The binder covered a patch of the target where strands bearing tyrosine, leucine and tryptophan met a helix with exposed methionine, leucine and tryptophan side chains. Lysines and arginines ringed this nonpolar surface. The target was an archaeal protein containing a putative pyridoxamine 5'-phosphate oxidase domain, and the binder was a helical minibinder of 70 residues.

Target sequence: MSESLTQLQKGKYINLKTYRKSGTEAERLVWFVEENLKFFVSTGPDTFKAKHMRNNPKVQIASSKGRSNPNSAYIDAEARFLSKDELEPIIMLFRKKYRMFKLWSSLRNRKKEESEKQIYIEITPK

Starting binder: QYSWEDFKDEFYAIKDDLKEPGEKISDELKKEFYKVRDEELKEFLAKNPDKKDEIEAEFDKDEIELLYLN

The two are predicted to dock like this:
């Protein structure tokens, strides 16, 4: 297993590079969970990162310990949007890993229209 | 141990997820974001009263308003 994949498995966050239609990169620090060398991120349905990945599923990821720490090397990966029947086990991993995720998801889903609910994206290294 | 750095990292991850430049978000989502922040700050400050000045330095009223105006 590569050093980059090992660092991603052990990491607290990832930096996610997505690409605009113009080809210009965008980069965001995101929460993630890992299962079987697949990395899952969550975002709102109308964020730029969601729009970018719908248009172009090719992304790059690097491990991050937080905003003030250097990233690991970026690796190539591909994004896939999860369907509703795939969500529950992934949501449970997020609730276990991040304190604010549990509160945020509880408040956000209580009275929400479907269009404002979090979406989940599987990122598979190439 | 849940640190002030952990709080900030999680807070800014949620903030970055809320909206992109030029997008509008619902008033309900804005209220929920603000509520999550304030609930977590209250609990964090109760356990870490020595961090009051750092919290007040980090969260400016104008910064919060910019989140909702953009």
């Amino acid at each position: 297993m590569s050093e980059s994949l090992t660092q991603l498995q052990k990491g607290k966050y990832i930096n996610l590079k997505t690409y605009r239609k113009s080809g210009t990169e965008a980069e965001r620090l995101v929460w993630f969970v890992e299962e079987n060398l697949k990395f899952f991120v969550s975002t709102g349905p109308d964020t730029f990162k969601a729009k970018h990945m719908r248009n172009n599923p090719k992304v790059q990821i690097a491990s991050s310990k937080g905003r003030s720490n250097p990233n690991s090397a970026y690796i190539d990966a591909e994004a896939r949007f999860l369907s509703k029947d795939e969500l529950e086990p992934i949501i449970m991993l997020f609730r276990k890993k991040y304190r604010m995720f549990k509160l945020w998801s509880s408040l956000r889903n209580r009275k929400k229209e479907e269009s404002e609910k979090q979406i989940y994206i599987e990122i598979t290294p190439k | 141990q849940y640190s002030w750095e952990d709080f900030k990292d999680e807070f800014y991850a949620i903030k970055d997820d809320l909206k992109e430049p030029g997008e509008k978000i619902s008033d309900e989502l804005k209220k929920e974001f603000y509520k999550v922040r304030d609930e977590e700050l209250k609990e964090f400050l109760a356990k870490n009263p020595d961090k009051k000045d750092e919290i007040e330095a980090e969260f400016d009223k104008d910064e919060i308003e910019l989140l909702y105006l953009n």

All structures and outcomes here were computed, and remain plausible predictions unconfirmed by measurement. Each variant was made from the parent sequence, the best design up to that point. Residues belong to the binder unless assigned to the target.

## Variant 1: Glu20→Asp

Carrying Glu20→Asp, the binder was predicted to attach far more firmly. In the loop after helix 1, Glu20 had formed a salt bridge with target Arg28 and rested against target Thr47 and Phe48. The shorter aspartate gave up the bridge but hydrogen-bonded to the backbone of target Phe48, suggesting a closer fit between the two loops. Glu28 also gained a salt bridge with target Lys111. This variant became the parent sequence.

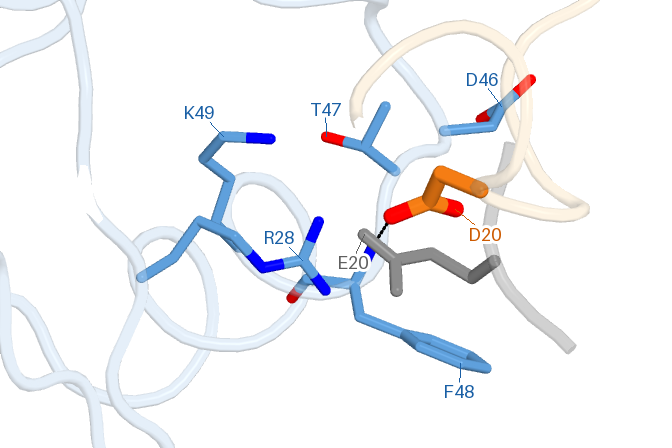
Glu20→Asp, with the old side chain gray, the new one orange, and target residues including Arg28, Thr47 and Phe48 blue. Each close-up shows one of several predicted models, with close polar atoms joined by dashes; the text goes by what most predictions agree on, which may be fewer bonds.

## Variant 2: Pro21→Gly

Once Pro21→Gly was in the sequence, predicted affinity was lower. Proline had lain against target Phe48, whereas glycine, lacking a side chain, only grazed it. Lost ring contact and a more flexible loop may have outweighed the new bonds between Asp20 and target Lys49.

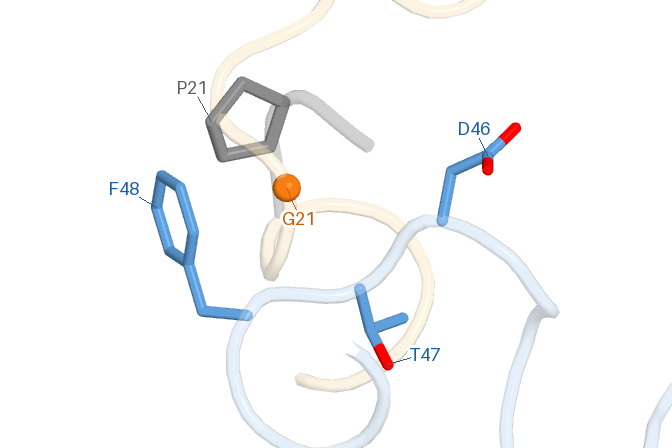
Pro21→Gly beside target Asp46, Thr47 and Phe48.

## Variant 3: Asp9→Glu, Ala13→Met, Asp17→Glu, Lys24→Glu

Judged against the parent sequence, these mutations conferred greatly diminished predicted binding. The three in helix 1 lengthened side chains and reached more of the target, with Met13 spreading across the strands. However, the binder shifted, Glu10 and Asp20 lost hydrogen bonds to the target backbone, and loop position 24 lost its salt bridge with target Asp46. Added contacts can evidently come at the expense of existing ones.

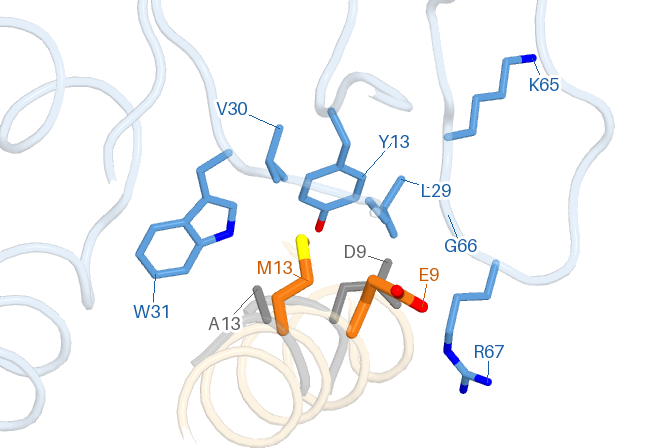
Asp9→Glu and Ala13→Met near target Tyr13, Leu29, Trp31 and Arg67.

## Variant 4: Gly22→Pro

Against the target, the Gly22→Pro form was predicted to perform worse than the parent sequence. Neither residue made much contact from this loop position. Proline restricts the backbone, which may explain the changes farther away: despite new salt bridges from Asp17 and Asp20, helix 2 lost contacts with target Trp104, Arg108 and Lys111.

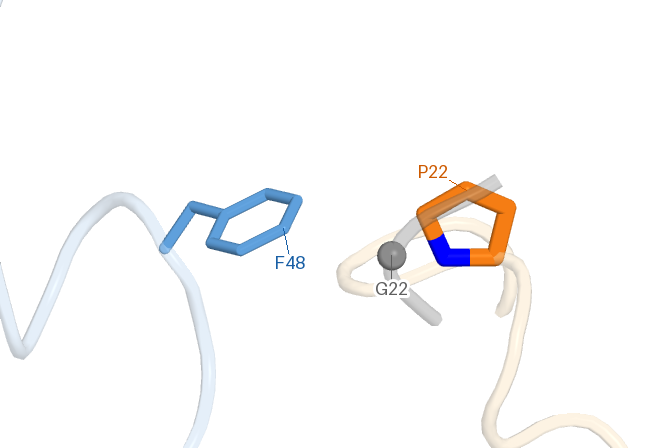
Gly22→Pro near target Phe48, with the old binder laid onto the new pose.

## Variant 5: Glu10→Thr, Glu23→Ser, Glu32→Trp, Phe33→Trp

In terms of modelled binding, this set was a step backward. Glu10 had reached from helix 1 to target Trp31, Tyr98 and Met100 and hydrogen-bonded to the nearby backbone, while threonine retained only the methionine contact. Trp32 traded a salt bridge with target Arg110 for contact with target Leu107, and the binder shifted. Removing three acids beside a basic surface may have hurt, though no single mutation could be blamed.

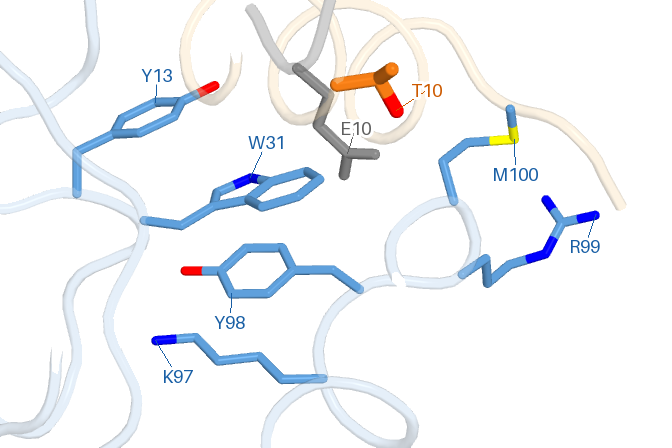
Glu10→Thr among target Trp31, Tyr98, Arg99 and Met100.

## Variant 6: Asp20→Thr

Asp20→Thr, compared with the parent sequence, was predicted to reduce affinity sharply. Aspartate had touched target Thr47 and bonded to the backbone of target Phe48. The variant could not be placed reliably on the target, so it remained a guess that a neutral, branched side chain disturbed this arrangement.

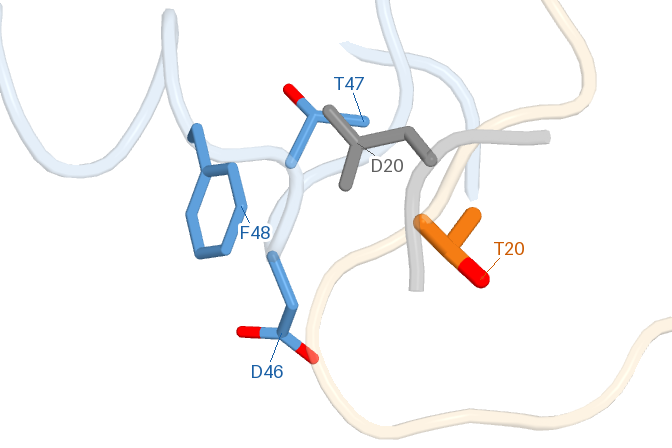
Asp20→Thr laid onto the earlier design's pose, beside target Asp46, Thr47 and Phe48.

## Variant 7: Ala13→Ile, Pro21→Gly, Leu29→Arg, Phe33→Tyr

With these four mutations, the binder was expected to attach more firmly. Alanine had touched only target Trp31, but isoleucine also covered target Tyr13, Leu29 and Val30. Helix 1 gained polar bonds to target Arg67 and Ser68, and Tyr33 kept the contact with target Trp104.

Better filling of the nonpolar strand surface was a plausible but unisolated cause. Pro21→Gly had been unfavorable alone, and Arg29 exchanged nonpolar contacts for a place near the similarly charged target Arg108 and Lys112. All four mutations passed into the parent sequence.

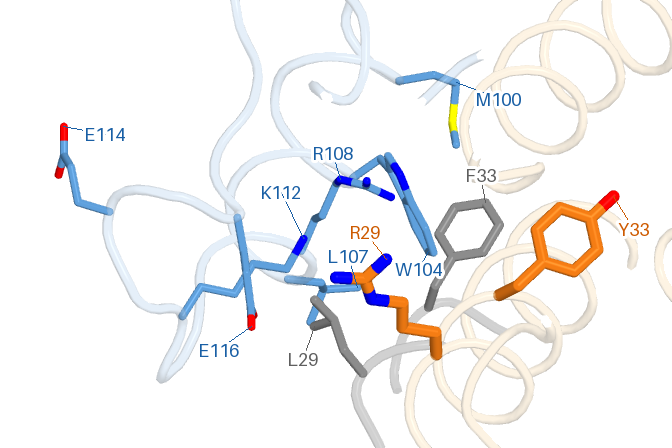
Leu29→Arg and Phe33→Tyr facing target Trp104, Leu107, Arg108 and Lys112.

## Variant 8: Glu10→Tyr, Ile14→Val, Asp20→Glu, Arg29→Asn

Once these mutations were in place, computed affinity was much lower. Tyr10 lacked the glutamate's hydrogen bonds to target Tyr13 and Trp31, and the smaller Val14 no longer reached that tryptophan. Helix 1 also lost bonds to target Arg67 and Ser68. New salt bridges from Glu20 to target Arg28 and Lys49 apparently could not compensate.

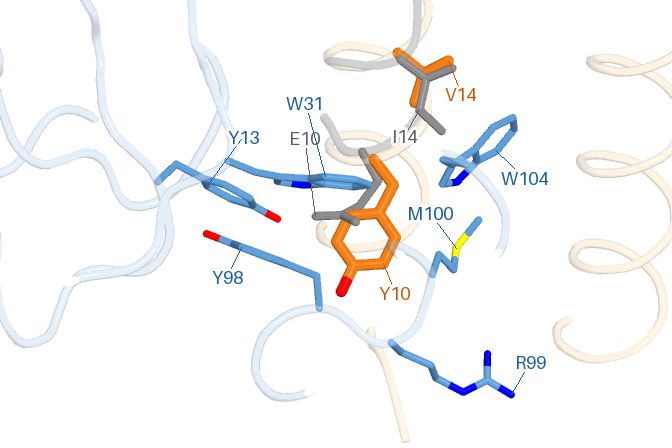
Glu10→Tyr and Ile14→Val near target Tyr13, Trp31, Met100 and Trp104.

## Variant 9: Glu10→Asp, Tyr12→His, Lys19→Pro, Asp20→Asn

Judged against the parent sequence, this combination conferred essentially no change in predicted binding. Asp10 kept the hydrogen bonds to target Tyr13 and Trp31, suggesting that a shorter acid could serve. His12 lost contact with target Leu29 but bonded to target Arg67, while Pro19 and Asn20 settled against target Asp46 and Phe48, respectively. Gains and losses may have cancelled, and the parent sequence was retained.

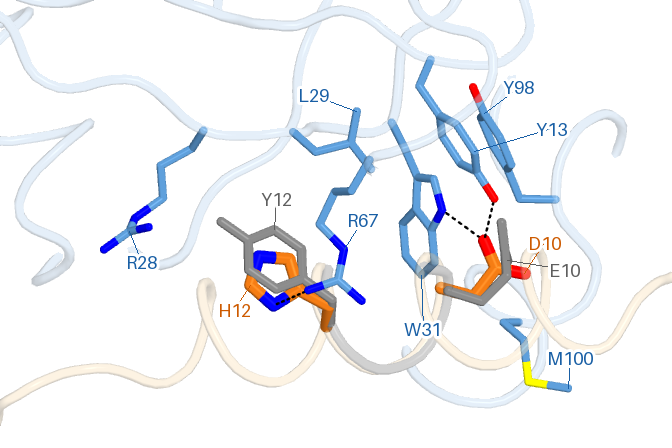
Glu10→Asp and Tyr12→His with target Tyr13, Leu29, Trp31 and Arg67.

## Variant 10: Glu40→Gly

The Glu40→Gly form performed worse in the prediction than the parent sequence. From helix 2, glutamate had paired with target Arg99 while lying along target Met100 and Leu103. Glycine offered neither the charge nor the carbon chain, and it also tends to destabilize helices.

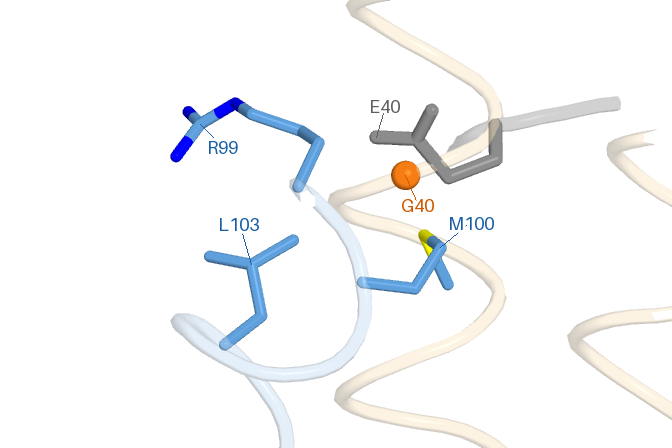
Glu40→Gly opposite target Arg99, Met100 and Leu103.

## Variant 11: Lys8→Glu, Asp9→Ser, Asp20→Lys, Arg29→Phe

For predicted binding, these mutations were a large step backward. Asp9 had held target Arg67 through both a salt bridge and a bond to its backbone, whereas serine touched only target Tyr13. Glu8 picked up a bridge to that arginine and Phe29 met target Trp104 and Leu107, but Lys20 found no steady partner. Losing the two aspartates may have outweighed the gains.

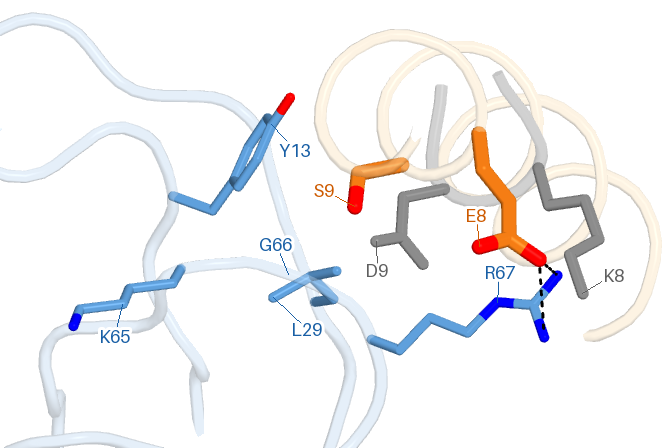
Asp9→Ser and Lys8→Glu near target Tyr13, Gly66 and Arg67.

## Variant 12: Arg29→Glu

Compared with the parent sequence, Arg29→Glu was predicted to roughly preserve affinity. Reversing this helix 2 charge replaced an apparent repulsion with salt bridges to target Arg108 and Lys112, while the Lys8 backbone lost its bond to target Arg67. Surface salt bridges often yield little because water competes for the charges, which may have applied here. Arg29 stayed.

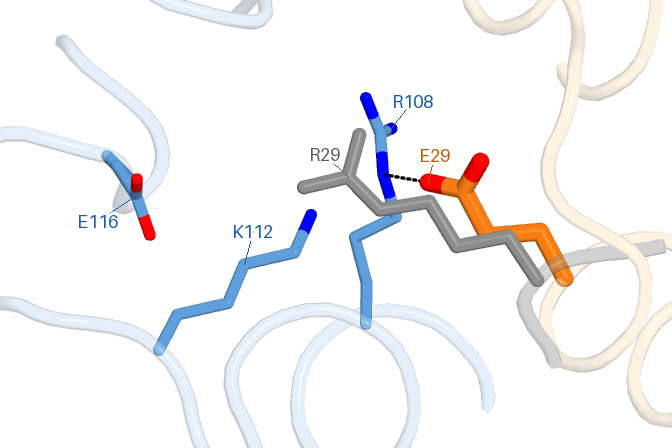
Arg29→Glu beside target Arg108, Lys112 and Glu116.

## Variant 13: Val36→Ala

Carrying Val36→Ala, the binder was modelled as attaching less firmly. This helix 2 valine had nestled against target Leu103 and Trp104. Alanine reached only the leucine, and Glu32 also lost contact with the tryptophan, probably leaving that nonpolar surface less well covered.

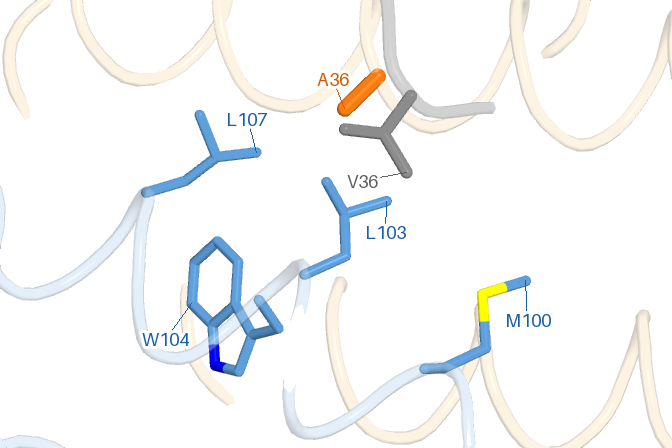
Val36→Ala facing target Met100, Leu103, Trp104 and Leu107.

## Variant 14: Phe11→Tyr

With Phe11→Tyr in the sequence, expected affinity was lower. Phenylalanine in helix 1 had leaned on target Met100, which tyrosine scarcely reached. Accommodating the added hydroxyl may have nudged the helix, since Phe7 and Glu10 gained contacts while bonds to target Arg67 and Ser68 disappeared.

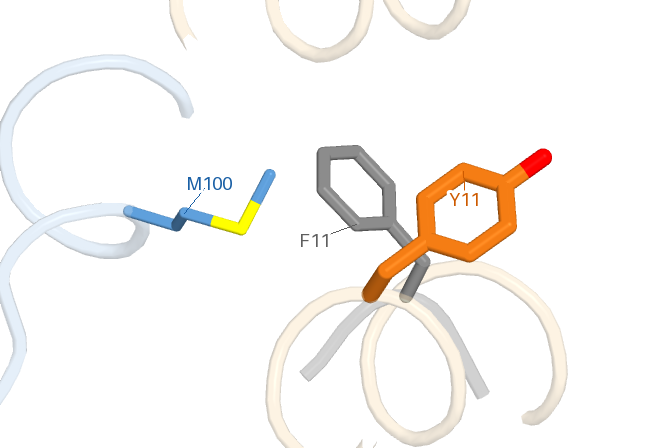
Phe11→Tyr next to target Met100.

## Variant 15: Glu32→Asp

Judged against the parent sequence, Glu32→Asp conferred improved predicted binding. The helix 2 glutamate had lain against target Trp104, whereas aspartate formed a salt bridge with target Lys111, presumably a better partner for an acid. Tyr2 and Phe7 also gained contact with target Met100, so the benefit may have extended beyond the bridge. This variant became the parent sequence.

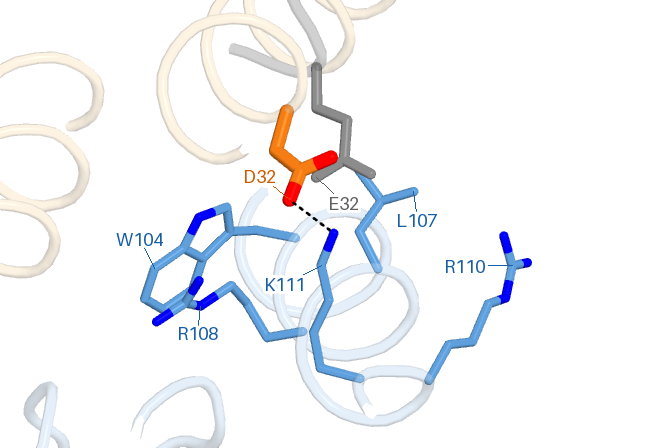
Glu32→Asp near target Trp104, Leu107 and Lys111.

## Variant 16: Glu10→Met, Ile13→Val, Arg29→Gln, Glu40→Gln

Against the target, this form was predicted to perform worse than the parent sequence. Val13 touched the same strand residues as isoleucine, but Met10 lost the hydrogen bonds to target Tyr13 and Trp31, and Gln40 lost the bridge to target Arg99. Gln29 dropped bonds that arginine now made with target Ser115 and Glu116. Together, these polar losses offered the likeliest explanation.

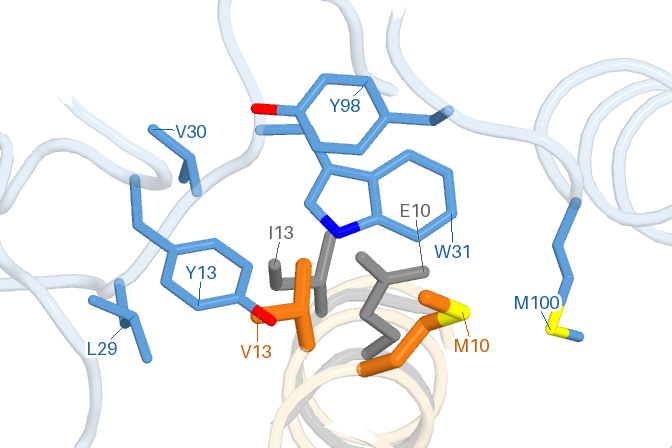
Ile13→Val and Glu10→Met against target Tyr13, Leu29, Trp31 and Met100.

## Variant 17: Gly21→Arg, Arg29→Glu, Glu40→Gly, Ala46→Glu

In terms of computed binding, these mutations were a setback. Arg21 replaced a backbone hydrogen bond to target Asp46 with a salt bridge, Glu29 made little contact, and Glu46 had no steady partner. Gly40 again removed the bridge to target Arg99 and, having been unfavorable alone, probably contributed.

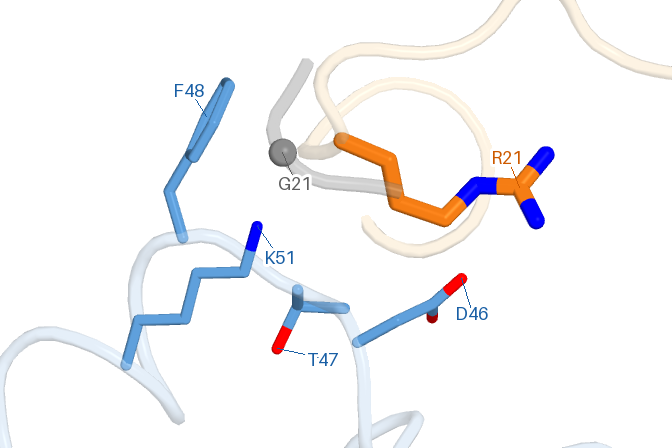
Gly21→Arg beside target Asp46, Thr47, Phe48 and Lys51.

## Variant 18: Glu65→Thr

Glu65→Thr, relative to the parent sequence, was predicted to reduce affinity. Neither residue engaged the target from helix 3, so the contacts did not explain the result. Threonine's weaker preference for helices might have affected the binder's own fold.

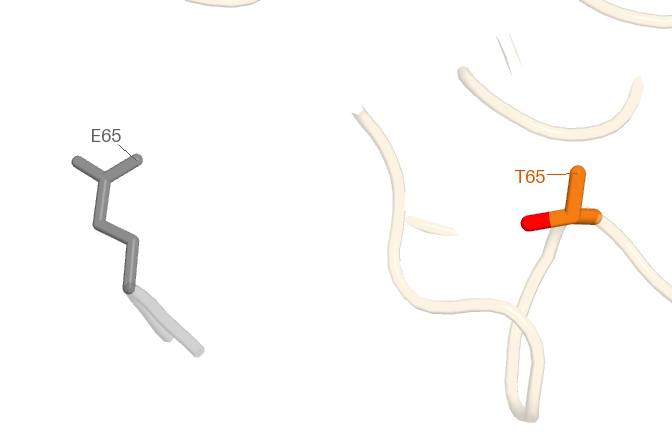
Glu65→Thr, with the old binder laid onto the new pose and no target residue near enough to draw.

## Variant 19: Tyr12→His

Bearing Tyr12→His, the binder was expected to attach less firmly. From helix 1, tyrosine had spanned target Arg28, Leu29 and Arg67. Histidine kept only the last, adding a hydrogen bond to it, while Glu10 lost its bond to target Trp31. The larger ring's coverage seemed more valuable, and companion mutations may have masked its loss in variant 9.

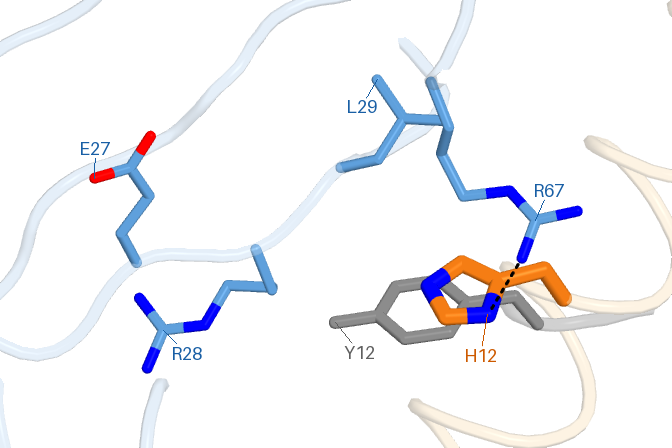
Tyr12→His near target Arg28, Leu29 and Arg67.

## What the predictions favored

The best design was variant 15, predicted to bind far better than the starting binder. It carried Ala13→Ile, Glu20→Asp, Pro21→Gly, Leu29→Arg, Glu32→Asp and Phe33→Tyr.

Final binder: QYSWEDFKDEFYIIKDDLKDGGEKISDERKKDYYKVRDEELKEFLAKNPDKKDEIEAEFDKDEIELLYLN

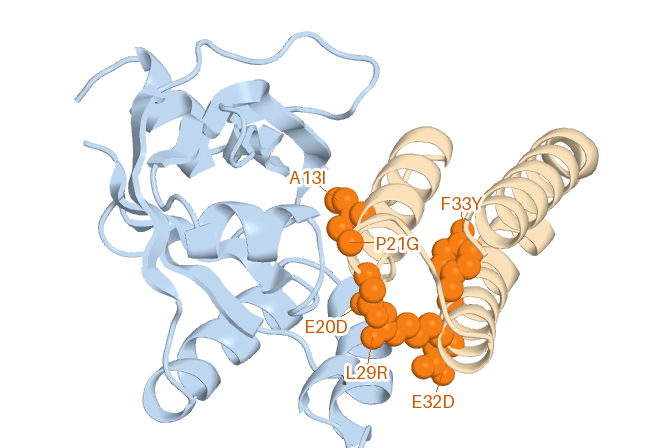
The whole final complex, with the target pale blue, the binder pale orange and side chains that differ from the start as orange spheres.

The predictions favored nonpolar coverage at the center: Tyr12 and Ile13 over the target's strands, Ile14 between target Trp31 and Trp104, Phe11 on target Met100, and Val36 against target Leu103 and Trp104. Around this, they favored acids with specific partners: Asp9 for target Arg67, an acid at position 10 for target Tyr13 and Trp31, Asp17 for target Lys49, Asp32 for target Lys111, and Glu40 for target Arg99. Support for positions 9, 10, 13, 14 and 17 came only from contacts and combined mutations.

Length mattered as well as charge, since aspartate outperformed glutamate at positions 20 and 32, while position 29 tolerated either charge in a direct comparison. The changes to avoid were smaller side chains at positions 12, 36 and 40, tyrosine at 11, proline at 22, and threonine at 20 or 65. A new salt bridge was seldom enough to improve predicted binding when established contacts were lost along the way.